Designing a small helical binder for a DUF7683 domain

A surface that mixes oily and charged side chains poses a double problem: a binder must shield the first kind from water without leaving the second buried and unpaired. The DUF7683 domain-containing protein from Bacteroidota offered such a site, with aromatic rings on its strands and acidic and basic groups around them.

Target sequence: MKVIRQFNVFDRETDKLVEEILITDFKLEEIKGVIRPSKHDPALYDCYEVEGSLKEYFEGLGYSFDLESKIYFLCCFQDKE

Starting binder, a miniprotein of 71 residues: GLPTEKELVEIIKEGARKFVRENPEKTTLAPIVMGVIKDVAAKNGYPDYLPSVEVFREIYNVMVEEKKKLQ

Folding the sequences together gives this model.
């Protein structure tokens, strides 16, 4: 199955989805070394809040996060192309 | 038989509305939307359902609208 990996970005005050940021350099095996997925989610198809070690990992790839005003989720969606 | 994908999305919308009505104390919807989608899909014969982003947005919007009705 073809998937899209992106950050879904929500405004903490309004709870609105305000941004969708495509991840073009997603590396499943590296990310699995940074977070521990549940045994039911080996491909990381669930949503994961971007904080702590996951935040540091993506900052190393050049992404930036404004955690004071926003909450970010690493998400996976079916590619319907 | 199993619902079609179009029928499944309608079932998820109603399940999501029900979830919001039954859990009025949950003030932040962002962390729960995907779980609600997957739980409703699993109960309707799709245990490994992965929504498109379009379906995700649609369900999120339905939940936001239902939350407004409780205020």

Every structure and binding outcome here was estimated by computation, and none was measured. Each candidate was made from the working design, the best so far, and compared with it.

1. Carrying K38Q, the binder formed a predicted interaction that matched that of the working design. K38, in helix 2, had made a salt bridge with target D46, and glutamine offered a hydrogen bond instead. A neutral polar partner apparently sufficed, but brought no advantage, so lysine stayed.

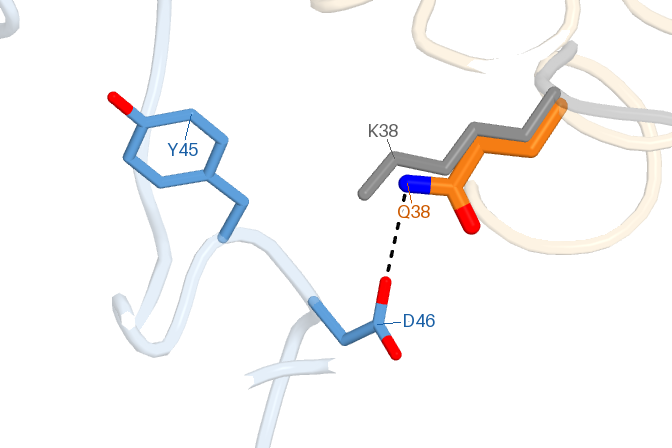
K38Q beside target Y45 and D46, with the old side chain gray, the new one orange and the target's residues blue. In every panel, a dashed line is a polar contact in that particular model; the text goes by what most predictions agree on, which may be fewer bonds.

2. For R57V, the model expected binding to fall. R57, in helix 3, had paired with target E20, whereas the short, uncharged valine only grazed target L17. Binder F56 and Y60 also lost their packing on target F10 and L17, respectively, suggesting that the damage spread along the helix.

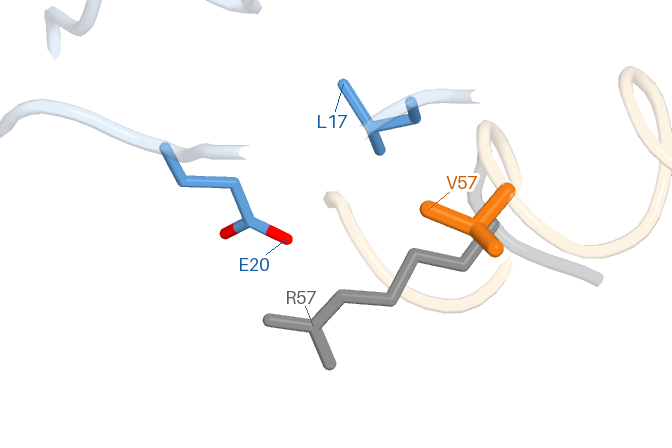
R57V with target L17 and E20.

3. The R57Y variant's predicted engagement with the target faded sharply. Tyrosine lay against target L17 and E20 and hydrogen-bonded to the latter, but could not reproduce the salt bridge. Binder F56 and Y60 lost the same packing as with valine, so the bulky ring may have made its contacts at its neighbours' expense.

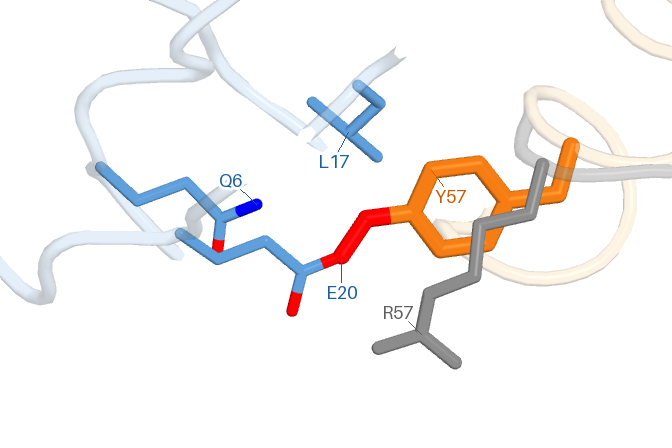
R57Y with target Q6, L17 and E20.

4. With P31L and K38Y together, the modelled interaction was far weaker. These helix 2 positions had supplied packing on target F73 and the salt bridge to target D46. The candidate could not be placed on the target reliably, so its contacts were unknown and neither change could be blamed alone.

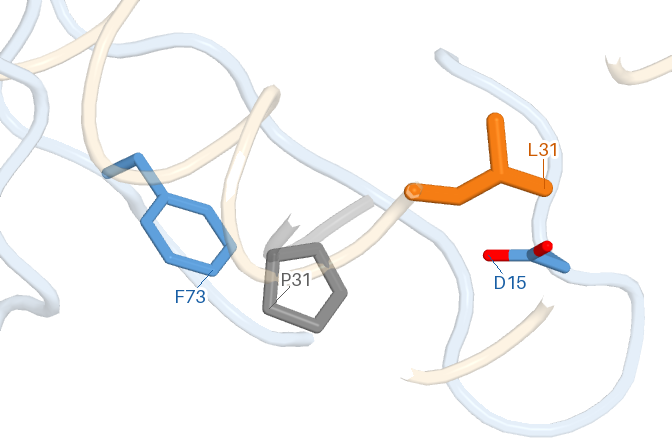
P31L with target D15 and F73, the variant laid onto the earlier design's pose.

5. For Y60F, binding was expected to hold. Removing the hydroxyl from this helix 3 residue cost a hydrogen bond to the backbone of target D15, while the ring still rested on target F10 and L17. The ring therefore seemed to matter more than the hydroxyl. The change was not adopted.

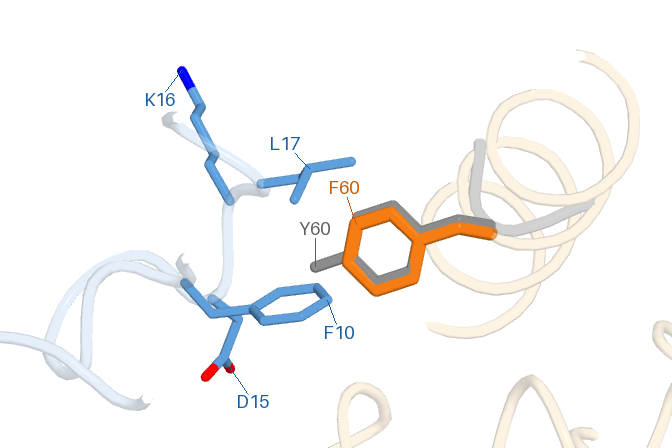
Y60F with target F10, D15, K16 and L17.

6. The T27R variant's engagement likely remained steady, according to the model. Threonine, in the loop before helix 2, had only brushed target D15, and arginine did no more, although binder T28 gained contact with that aspartate. A positive charge near an acid apparently earned little without pairing with it, and T27 stayed.

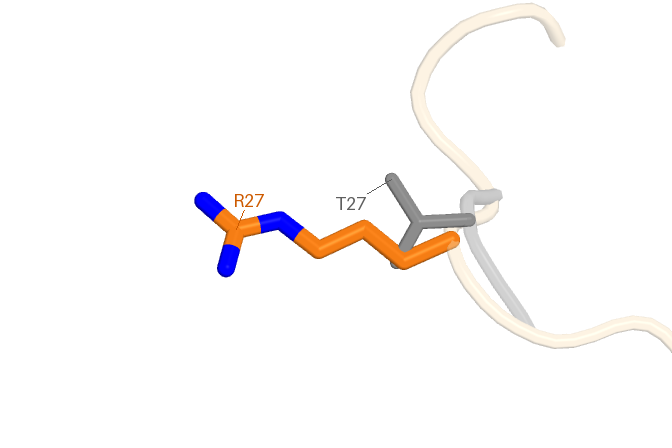
T27R, with no target residue close enough to be drawn.

7. Carrying R57N, the binder was predicted to interact more weakly than the working design. Asparagine exchanged the salt bridge with target E20 for a hydrogen bond. Valine, tyrosine and asparagine had all given up the charge pair and all lost ground, which suggested that this position needed a long, positive side chain.

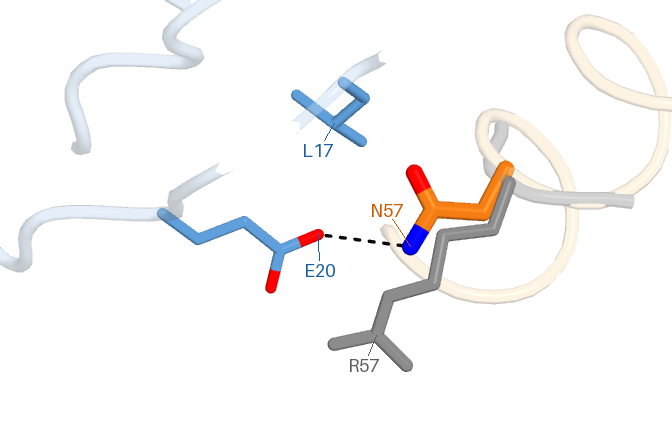
R57N with target L17 and E20.

8. For L50N, the model anticipated a drop in binding. L50, in the loop before helix 3, had nestled among target M1, Y45, C76, F77 and Q78. Asparagine kept only the contact with F77. Though similar in size to leucine, its polar amide was probably a poor fit for this largely nonpolar patch.

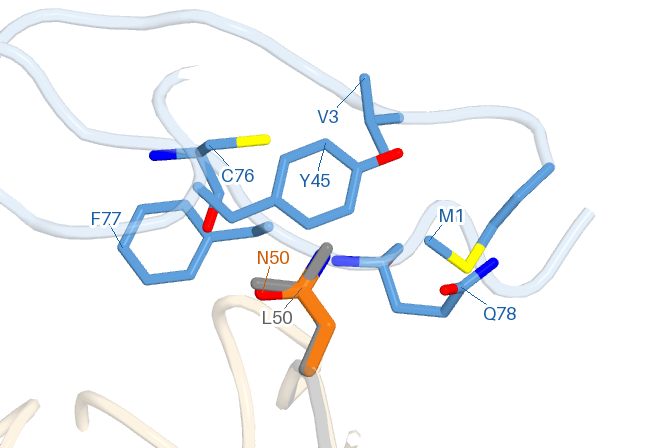
L50N with target M1, V3, Y45, C76, F77 and Q78.

9. The L50A variant's computed engagement fell away steeply. Of leucine's partners, alanine reached only target M1. Read alongside the asparagine result, this implied that nonpolar character was not enough, and that the side chain also needed the bulk to fill the space.

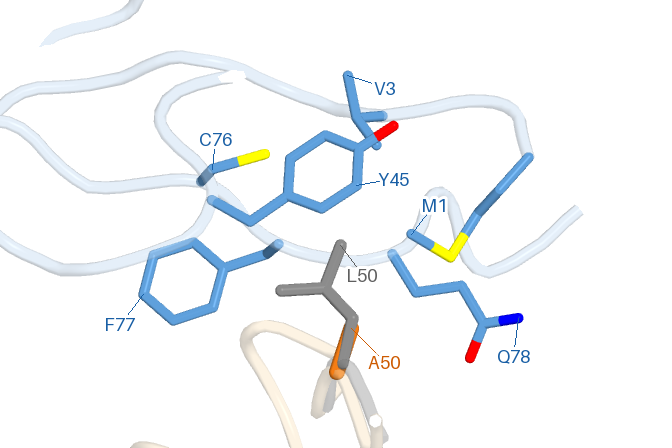
L50A with target M1, V3, Y45, C76, F77 and Q78.

10. With F56H, the predicted interaction was weaker than the working design's. From helix 3, F56 had spanned target F10 and F77. Histidine held on to F77 but lost F10, plausibly because its smaller, more polar ring covered this aromatic surface less well.

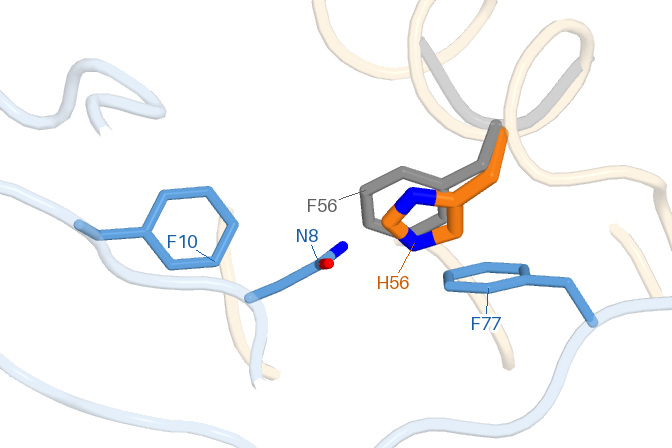
F56H with target N8, F10 and F77.

11. For S52I, the model expected essentially unchanged binding. This loop serine had touched target K80, and isoleucine reached Q78 as well. Extra nonpolar contact with these flexible, polar side chains seemed to be worth little, and serine was retained.

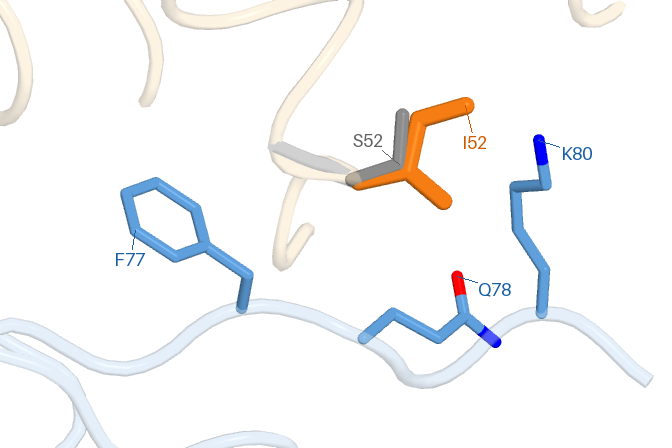
S52I with target F77, Q78 and K80.

12. The F56L variant's engagement was predicted to fade greatly. Leucine, like histidine, kept target F77 and let go of F10. Since a nonpolar replacement did not help either, the reach and flat face of phenylalanine appeared important, although the contacts did not explain why leucine's penalty was larger.

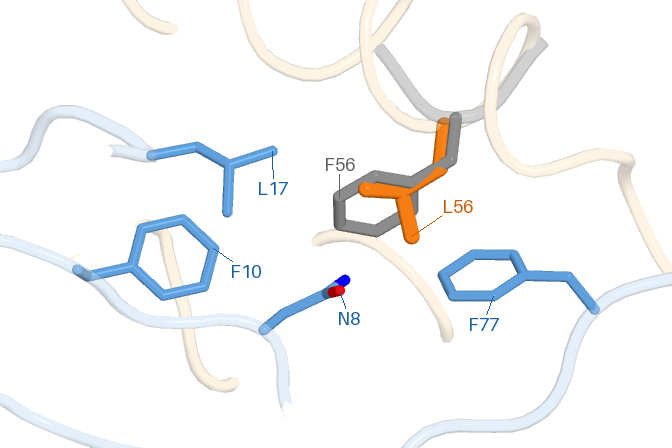
F56L with target N8, F10, L17 and F77.

13. Carrying E5K and L29I, the binder formed a weaker modelled interaction. E5, in helix 1, lost its salt bridge with target K80 on becoming lysine, which merely skimmed target Q78. In the loop, I29 preserved leucine's backbone hydrogen bond to target D15, but binder K67 lost its salt bridge to that residue. The charge reversal was a plausible cause, though it was never tested alone.

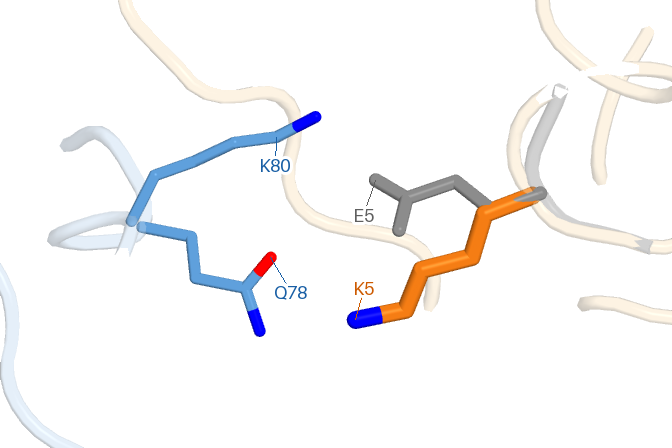
E5K with target Q78 and K80.

14. For L50A with S52V, binding was expected to fall a long way. A50 gave up leucine's packing and hardly reached target Q78, while V52 lay against Q78 and K80, much as isoleucine had. L50A had already been very costly alone, so it could account for the loss, and valine offered no evident rescue.

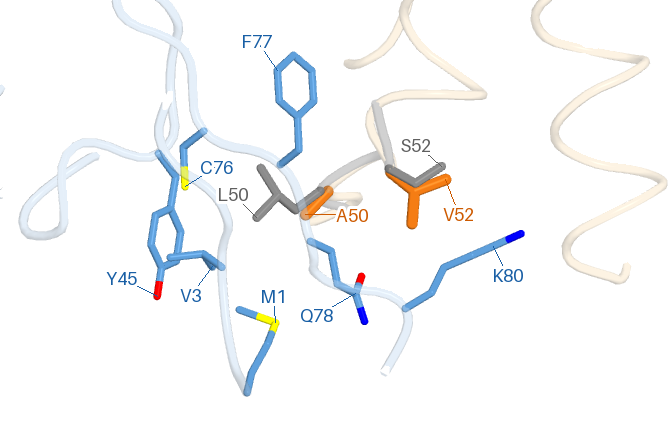
L50A and S52V with target M1, V3, Y45, C76, F77, Q78 and K80.

15. The V53R variant's engagement likely intensified, by the model's estimate. Valine, early in helix 3, had touched only target F77. Arginine kept that contact and extended across the strand residues I4 and Q6. No salt bridge appeared, so the gain probably came from the long side chain covering more surface. This candidate became the working design.

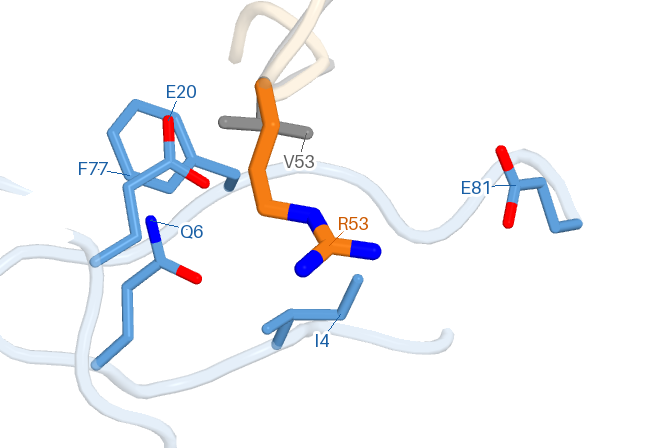
V53R with target I4, Q6, E20, F77 and E81.

16. Carrying M34R, the binder formed a stronger predicted interaction than the new working design. Methionine, in helix 2, had rested on target C47 and F77. Arginine kept C47, gave up F77 and made a salt bridge with target D46. That charge pair seemed to outweigh both the lost packing and the loss of a hydrogen bond from binder K38 to the backbone of target Y45. The change was carried forward.

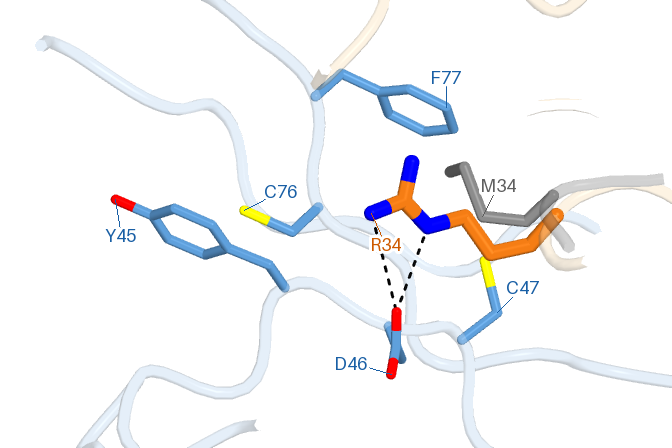
M34R with target Y45, D46, C47, C76 and F77.

17. For L29R with Y60H, the model expected binding to rise. In the working design, L29 scarcely met target D15. Arginine formed a salt bridge with D15, packed against target F10, I71 and F73, and hydrogen-bonded to the backbone of target R12, despite the like charge nearby. H60 kept tyrosine's packing on target F10, K16 and L17, but left D15 and hydrogen-bonded to the backbone of L17 instead. Binder T27 and T28 gained contacts with D15, while K67 lost its salt bridge there. Neither change was tested alone, so the credit belonged to the pair, and both were kept.

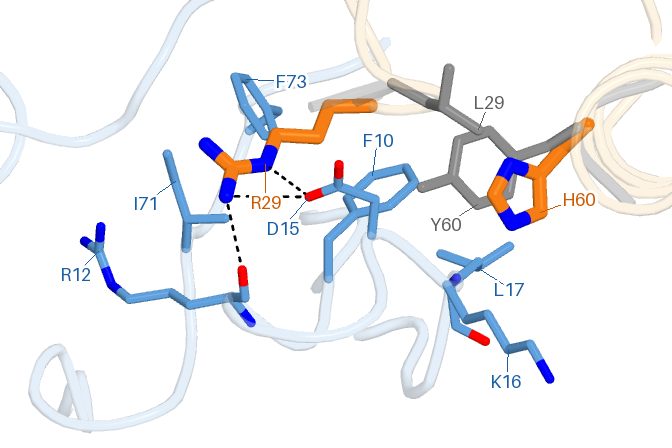
Y60H and L29R with target F10, R12, D15, K16, L17, I71 and F73.

The best design overall combined L29R, M34R, V53R and Y60H. It had a confidently modelled interface and was predicted to bind far better than the starting binder.

Final sequence: GLPTEKELVEIIKEGARKFVRENPEKTTRAPIVRGVIKDVAAKNGYPDYLPSREVFREIHNVMVEEKKKLQ

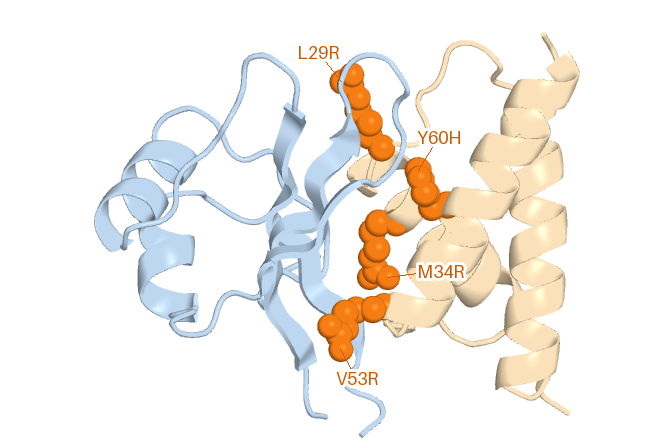
The whole final complex, with the target pale blue, the binder pale orange and the side chains that differ from the start as orange spheres.

The predictions favored a well-filled nonpolar core: leucine at binder position 50 against the patch around target Y45, C76 and F77, and phenylalanine at 56 spanning target F10 and F77. Around that core they favored arginines able to reach a partner, at 57 for target E20, at 34 for D46 and at 53 for packing across I4 and Q6. Arginine at 29, spanning target D15 and the nearby hydrophobic residues, was favored together with histidine at 60, where every side chain tried kept a ring on target F10 and L17.

Binder positions 27, 38 and 52 tolerated the single changes tried, without benefit. The predictions argued against smaller or polar residues at 50 and 56, and against removing the charge at 57. Less certainly, since the evidence came from paired changes, they favored keeping binder P31 against target F73 and binder E5 opposite target K80.